Nanobody Recognition of a DUF4019 Domain

An arginine on a beta strand marks one edge of this site, offering a positive charge, a long aliphatic stem and backbone hydrogen-bonding groups. Helices and loops supply the rest of the surface. The target is a DUF4019 domain-containing protein from an unclassified Pseudoxanthomonas, and the binder is a nanobody. All structures here are models, and every effect on binding is predicted from them rather than measured.

Target sequence: MAAMRFIKAIERGQHGVLWDAASDAIRTSTPRDLFISSLAHRHHVLGRGLGRRWTAVRVDQPVRADRLPGTYALLEFSVSFGEGARHREMVTLRREEQGIWRLAGYGIRAA

Starting nanobody: QVQLQESGGGLVQAGGSLRLSCAASGNTSGIYLMGWYRQAPGKEREFVAAITYKGLTGYADSVKGRFTISRDNAKNTVYLQMNSLKPEDTAVYYCASDIGMYWGQGTQVTVSS

Structure prediction before any mutation:
């Protein structure tokens, strides 16, 4: 699944390569240096996930004024970091014009 | 679940100033990026400004030197100080958190000539 490839890139610190491969939903709306810096901070605070389980997927085609149109997939994972509690890790993918799924969003929260 | 609530919009004359606020509530642990976007009628949403948890900022060229973003990590709140406002700044301003994950409902800013 493409979402796991993006998560692995995040955990390996490959944030610049990740931005370069991201959807237009990210690349037209998030400055590259802020994208990289925010993920680097996450990496420093959390590190690598343990016991990651895919818990949900939803595919829809939202028509929203605040989002770039298209087909989106939201994938949700349960994961832990070190000795901490479980987290909800979320990856949004957008299907690009060539049918390729690209990173369109990322978030992580305590469960 | 994160809820974002914008405030501070309104009507102001060209050359004036407004300060927008966006408070994040709910499960706010791990918010590393917050920002502002805007959408004028009939146009696509555009990036305005963003700030990382560590205070690194970025701005759209159209607002550099006029807008300042800041954040209060303890309150999970981001601010947008908008100075020297122009009619072309008229839009609904949306707060966003995380990378493309959560969005507020928007606050209207109208700049009259």

Numbering runs sequentially along each chain, without an antibody scheme. Every mutation is in the binder, and each step is compared with the parent sequence, the best design up to that point.

Step 1. Tyrosine 32 to isoleucine with aspartate 98 to asparagine: predicted binding deteriorates sharply. In the parent, Tyr32 of CDR1 lies against target Ser38, His41 and Arg42, while Asp98 of CDR3 forms a salt bridge with target Arg109. The variant cannot be placed reliably, and either the lost ring or the lost charge could be responsible. The parent stays.

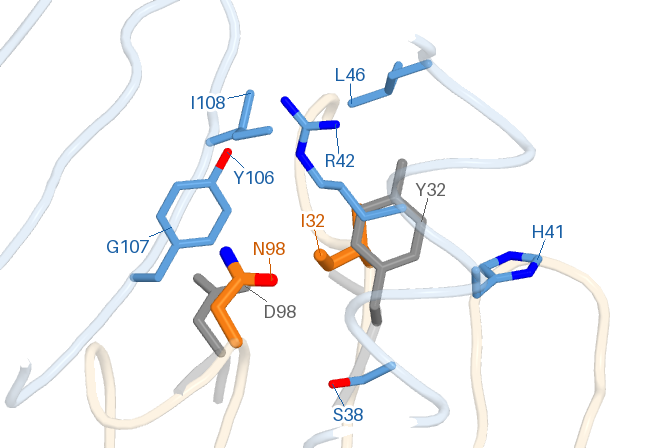
Tyrosine 32 to isoleucine and aspartate 98 to asparagine near target Ser38, His41 and Arg42, with old side chains gray, new ones orange and target residues blue. Dashes in these pictures mark polar contacts in a single prediction; the discussion ignores those that don't recur across predictions.

Step 2. After tyrosine 32 to methionine and glycine 100 to leucine, predicted affinity stands far above the parent's. Met32 keeps target Ser38 and Arg42, reaches Tyr106 and makes a backbone hydrogen bond to Ser38. In CDR3, Leu100 rests against target Ile26 and Ser29, where glycine made little contact with anything. Better nonpolar filling probably outweighs some lost contact with target Arg109, though the two contributions cannot be separated. Both mutations are carried forward.

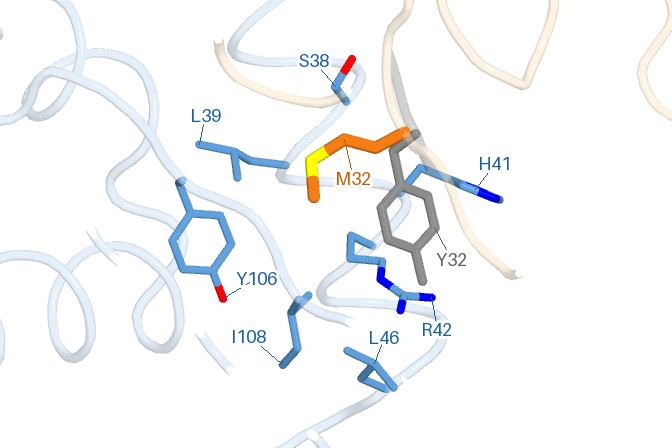
Tyrosine 32 to methionine beside target Ser38, Arg42 and Tyr106.

Step 3. Methionine 101 to aspartate makes the modelled interaction much weaker. Met101 of CDR3 covers target Met90, Gly105 and Tyr106, and without it no dependable complex emerges. This largely nonpolar patch probably cannot repay the cost of stripping water from a carboxylate. Methionine is retained.

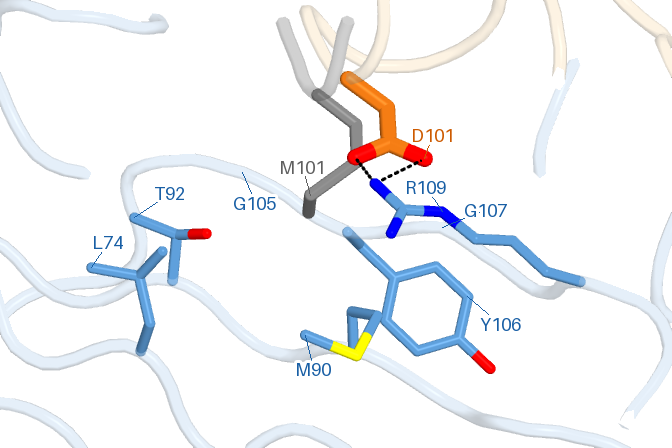
Methionine 101 to aspartate near target Met90, Gly105 and Tyr106.

Step 4. With alanine 50 to leucine and tyrosine 102 to leucine in place, predicted binding falls steeply. Ala50 of CDR2 only grazes target Leu34, whereas Leu50 meets His41 and Val45 in a different binding orientation. Position 102 of CDR3 loses its hold on target Met90. The extra bulk at 50 may displace the binder, but the lost ring could also matter. Neither mutation is kept.

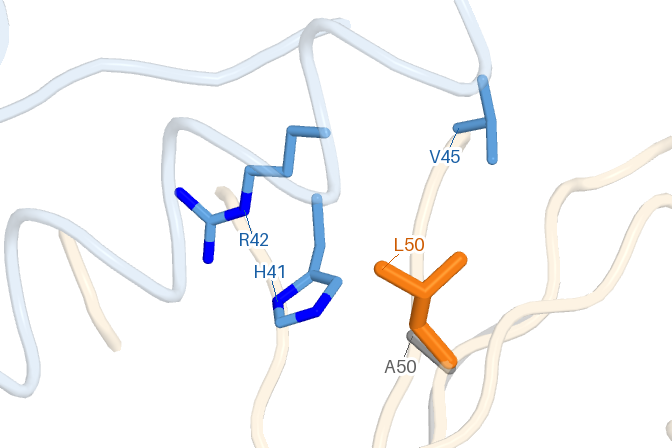
Alanine 50 to leucine near target His41 and Val45, with the old binder laid onto the new pose.

Step 5. Asparagine 27 to lysine, lysine 54 to aspartate and methionine 101 to isoleucine: computed binding improves. Lys27 of CDR1 exchanges contacts with target Arg109 and Ala110 for a hydrogen bond to the Ala111 backbone. Asp54 of CDR2 touches target His41 less than lysine does. Ile101 preserves the contacts with target Met90, Gly105 and Tyr106, consistent with a nonpolar preference there. No single mutation clearly explains the gain, and all three enter the parent sequence.

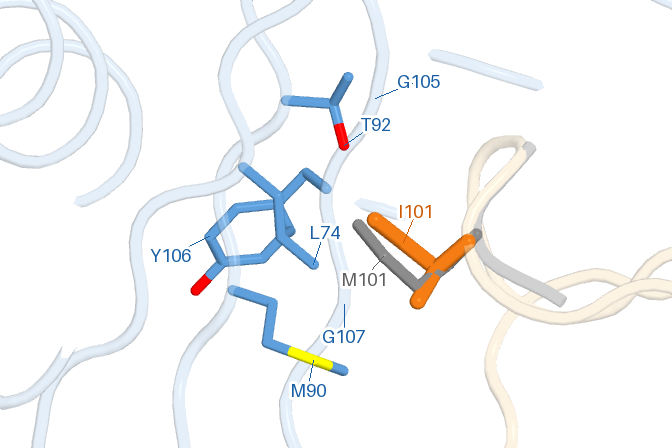
Methionine 101 to isoleucine against target Met90, Gly105 and Tyr106.

Step 6. After methionine 32 to threonine, tyrosine 53 to glycine and leucine 56 to methionine, expected affinity is below the parent's. Thr32 touches target His41 and Arg42 but gives up Ser38 and Tyr106. In CDR2, Gly53 all but releases target His41, while Met56 keeps Leu34 and adds Asp33. Shortening two contacting side chains plausibly costs more than Met56 returns. The parent is unchanged.

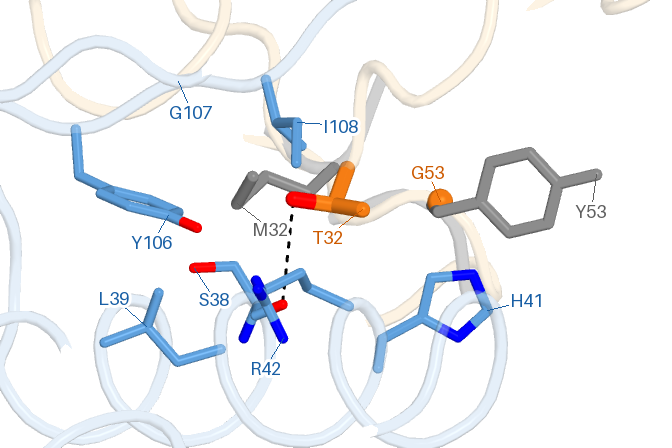
Methionine 32 to threonine and tyrosine 53 to glycine near target Ser38, His41, Arg42 and Tyr106.

Step 7. Glycine 30 to aspartate with leucine 33 to glutamate greatly weakens the predicted interaction. In the parent's CDR1, the Gly30 backbone bonds to target Arg109 and Leu33 meets target Leu34. The variant has no trustworthy pose. A charge against leucine is a likely liability, although Asp30 may contribute. Both are discarded.

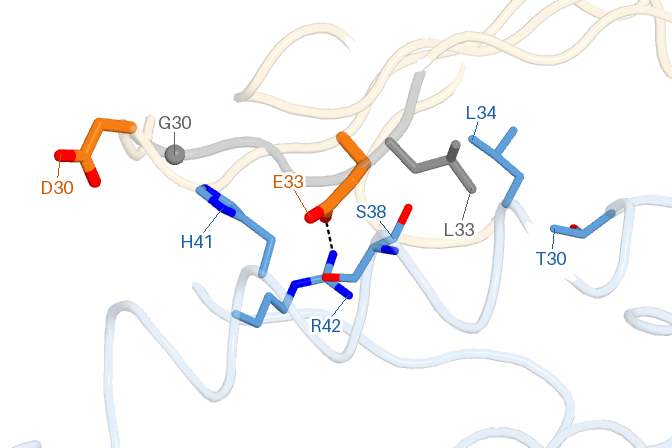
Glycine 30 to aspartate and leucine 33 to glutamate near target Leu34, Ser38 and Arg42.

Step 8. With threonine 28 to glycine and isoleucine 99 to phenylalanine, modelled binding drops a long way. Position 28 of CDR1 is marginal to the interface either way. Ile99 of CDR3 nestles among target Ile26, Phe35, Leu39 and Tyr106 and pairs its backbone with that of Tyr106. Phe99 adds target Thr30 but loses Ile26, Leu39 and the backbone bond. The ring probably fits poorly, though glycine may also loosen CDR1. The parent stands.

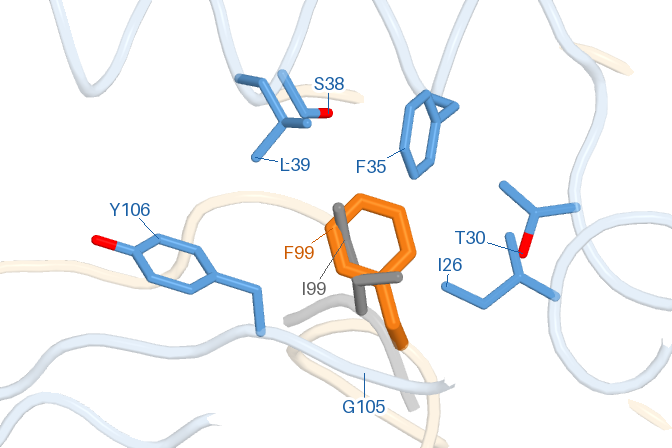
Isoleucine 99 to phenylalanine among target Ile26, Thr30, Phe35, Leu39 and Tyr106.

Step 9. Glycine 30 to aspartate, alanine 50 to isoleucine and leucine 100 to glycine: predicted binding worsens severely. The mutations remove the side chain covering target Ile26 and Ser29, add bulk near target Leu34 and put a charge in CDR1. With no reliable model of the complex, the cause remains open. None is adopted.

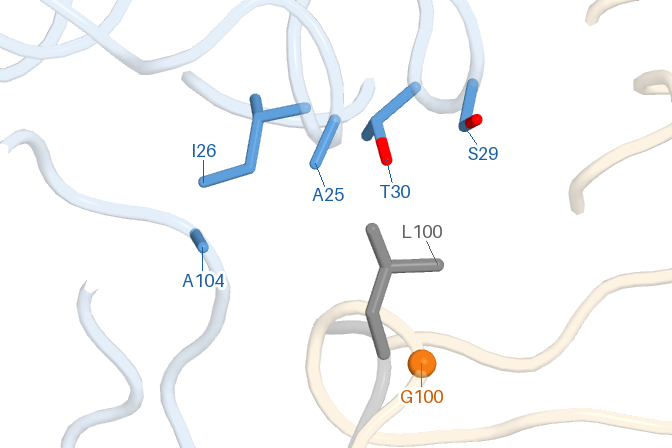
Leucine 100 to glycine near target Ile26 and Ser29, with the variant laid onto the parent's pose.

Step 10. Computed affinity after leucine 56 to arginine lies below the parent's. Leu56 of CDR2 contacts target Leu34, whereas arginine touches Ser37 instead. This lone mutation suggests that the nonpolar pairing is worth more than its replacement. Leucine remains.

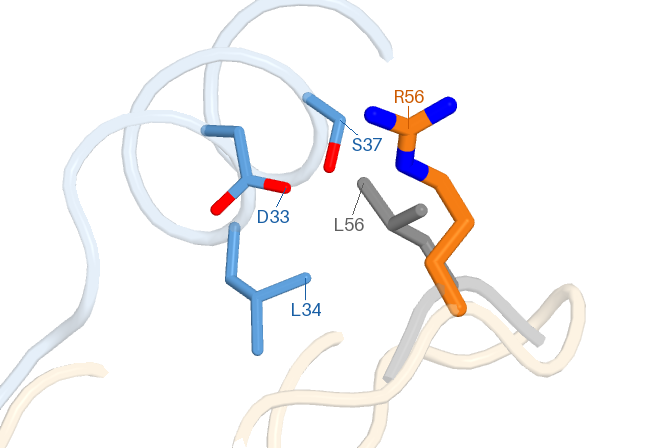
Leucine 56 to arginine beside target Asp33, Leu34 and Ser37.

Step 11. Serine 29 to glutamine, tyrosine 53 to glutamine and tyrosine 102 to methionine make the predicted interaction far weaker. Binder residues 29 and 30 both lose backbone hydrogen bonds to target Arg109. Gln53 still reaches target His41, but Met102 leaves target Met90 and scarcely meets Arg109, both of which Tyr102 contacts. Losses in two loops may add up. The parent is kept.

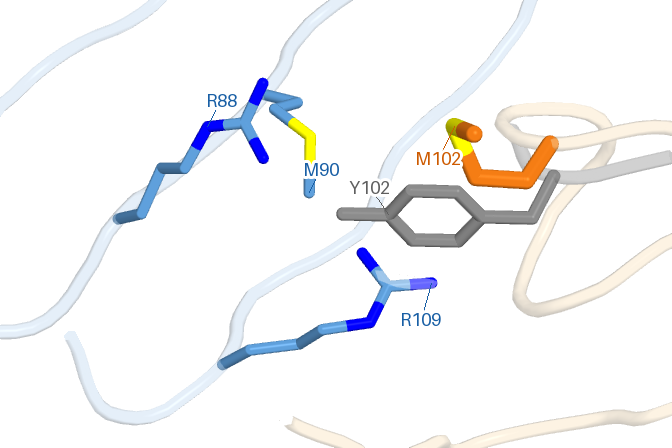
Tyrosine 102 to methionine near target Met90 and Arg109.

Step 12. With isoleucine 31 to alanine in place, expected binding stays about level. Both side chains at this CDR1 position merely brush target Arg109. That arginine loses its bonds to the backbones of binder Ser29 and Gly30 but gains one to binder Ser97, which may compensate. The mutation is not carried forward.

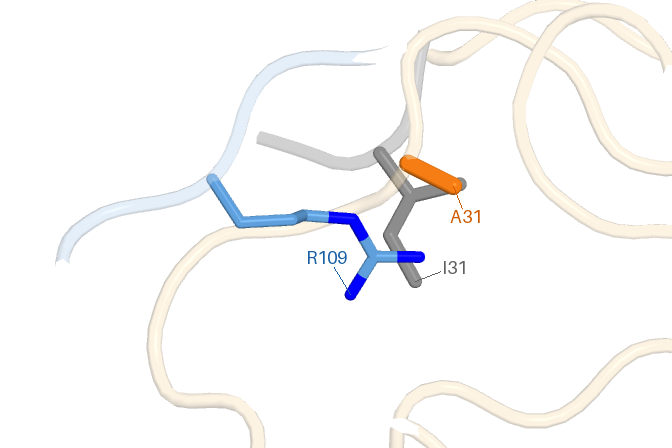
Isoleucine 31 to alanine beside target Arg109.

Step 13. Aspartate 98 to tryptophan with tyrosine 102 to lysine: modelled binding declines sharply. The parent's Asp98 lies against target Gly107 and pairs with Arg109, while Tyr102 touches Met90 and Arg109. No convincing pose survives. Tryptophan may crowd the strand, and lysine may repel the arginine. Both are rejected.

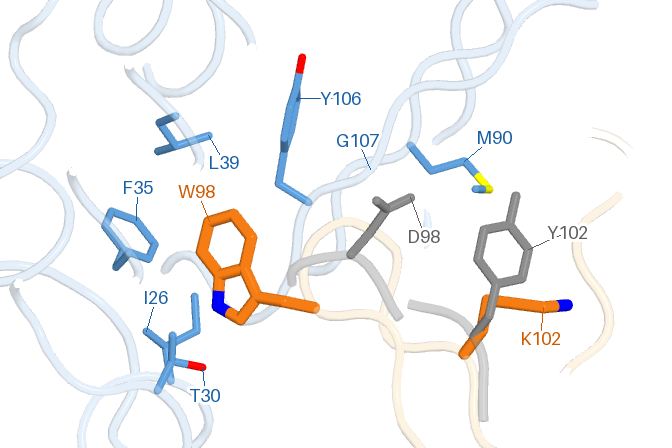
Aspartate 98 to tryptophan and tyrosine 102 to lysine near target Met90, Tyr106 and Gly107, with the variant laid onto the parent's pose.

Step 14. After isoleucine 51 to proline, aspartate 98 to threonine and tyrosine 102 to lysine, predicted affinity is far below the parent's. Ile51 of CDR2 hardly contacts the target, but proline could distort the binder's own backbone. The other mutations again replace an acid and a ring near target Arg109. The pose is too uncertain to apportion the loss, and the parent persists.

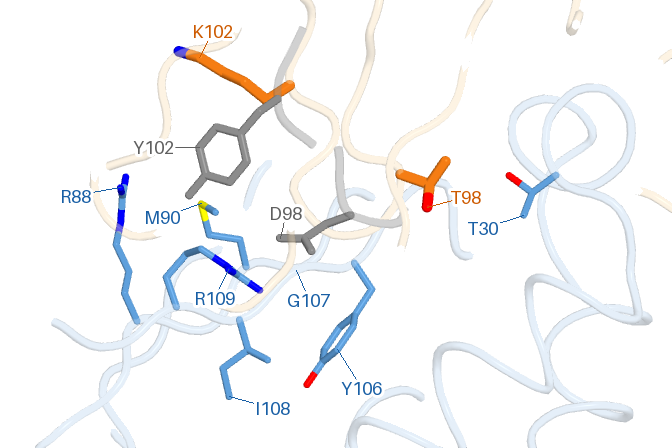
Aspartate 98 to threonine and tyrosine 102 to lysine near target Met90, Gly107 and Arg109, with the variant laid onto the parent's pose.

Step 15. Lysine 27 to aspartate with threonine 57 to tyrosine weakens the computed interaction. Asp27 trades the bond to target Ala111 for side-on contact and a backbone hydrogen bond with Arg109, while binder Ser29 loses its own bond to that arginine. Position 57 of CDR2 stays peripheral. The added acid forms no salt bridge, and the exchange appears unprofitable. Neither mutation is retained.

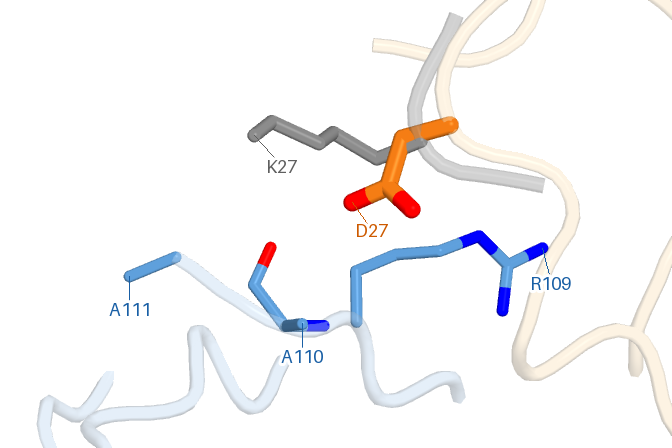
Lysine 27 to aspartate beside target Arg109, Ala110 and Ala111.

Step 16. With alanine 50 to leucine, aspartate 54 to asparagine and aspartate 98 to serine, predicted binding falls markedly. Asp54 has only a glancing contact with target His41, so bulk at 50 and the missing acid opposite target Arg109 are the likelier causes. The variant finds no credible pose, and the parent stays.

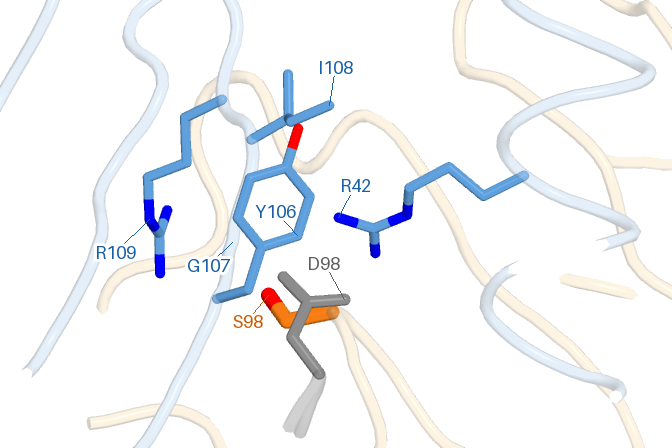
Aspartate 98 to serine near target Gly107, Ile108 and Arg109.

Step 17. Isoleucine 99 to glutamate, leucine 100 to methionine and isoleucine 101 to leucine: expected binding deteriorates greatly. These CDR3 residues normally cover a nonpolar surface that includes target Ile26, Phe35, Met90 and Tyr106, and the variant cannot be docked with confidence. Glu99 is the chief suspect, since the other changes preserve hydrophobicity. All three are dropped.

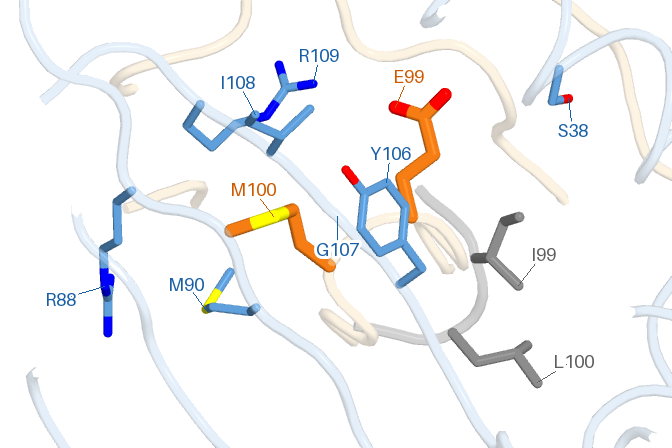
Isoleucine 99 to glutamate and leucine 100 to methionine near target Met90, Tyr106 and Gly107, with the variant laid onto the parent's pose.

Step 18. Predicted affinity after glycine 30 to isoleucine stands above the parent's. Ile30 reaches target Arg42, Val45 and Leu46, and binder Lys27 settles against target Ala110 and Ala111, adding a backbone bond to Ala110. Target Arg109 loses its backbone bonds from binder residues 29 and 30 and its salt bridge with Asp98. The new nonpolar contact and rearranged CDR1 apparently outweigh these losses. The mutation is kept.

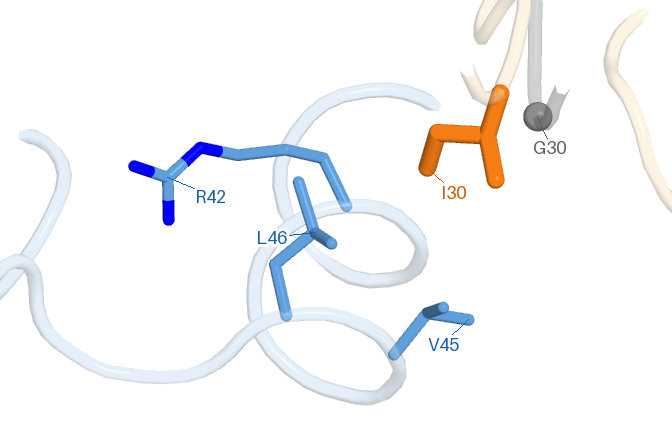
Glycine 30 to isoleucine against target Arg42, Val45 and Leu46.

This last variant is the best overall. It carries Lys27, Ile30, Met32, Asp54, Leu100 and Ile101, has a confidently modelled interface and is predicted to bind far better than the starting nanobody.

Final sequence: QVQLQESGGGLVQAGGSLRLSCAASGKTSIIMLMGWYRQAPGKEREFVAAITYDGLTGYADSVKGRFTISRDNAKNTVYLQMNSLKPEDTAVYYCASDILIYWGQGTQVTVSS

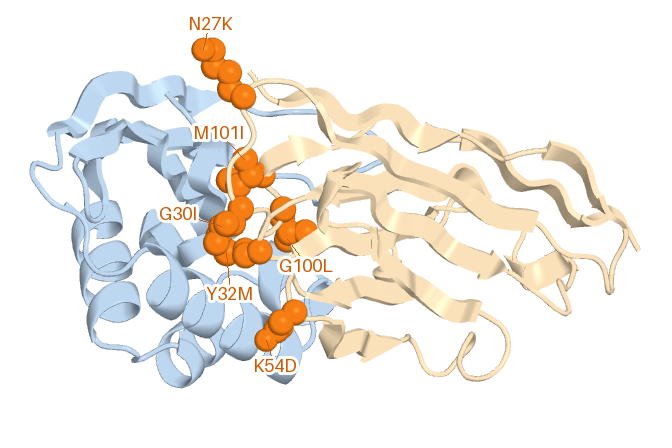
The final complex, with the target pale blue, the binder pale orange and side chains that differ from the start as orange spheres.

The predictions favor a nonpolar CDR3 core: isoleucine at 99 among target Ile26, Phe35, Leu39 and Tyr106, leucine at 100 against Ile26, and isoleucine or methionine at 101 over Met90. Around it, they favor binder Ile30 and Met32 against the target helix bearing Arg42, binder Leu33 and Leu56 against target Leu34, and binder Tyr102 against target Met90. Binder Lys27 bonds to the target's terminal alanines, while position 31 tolerates a smaller residue.

Binder Asp98 is prudent to keep, since every variant lacking it is predicted to bind far worse. It is never mutated alone, however, and in the final model it bonds to the target Ile108 backbone with no salt bridge. The clearest things to avoid are aspartate at binder position 101 and arginine at 56. Combined mutations also argue, less directly, against acids at 30, 33 and 99, an aromatic ring at 99 and bulk at 50.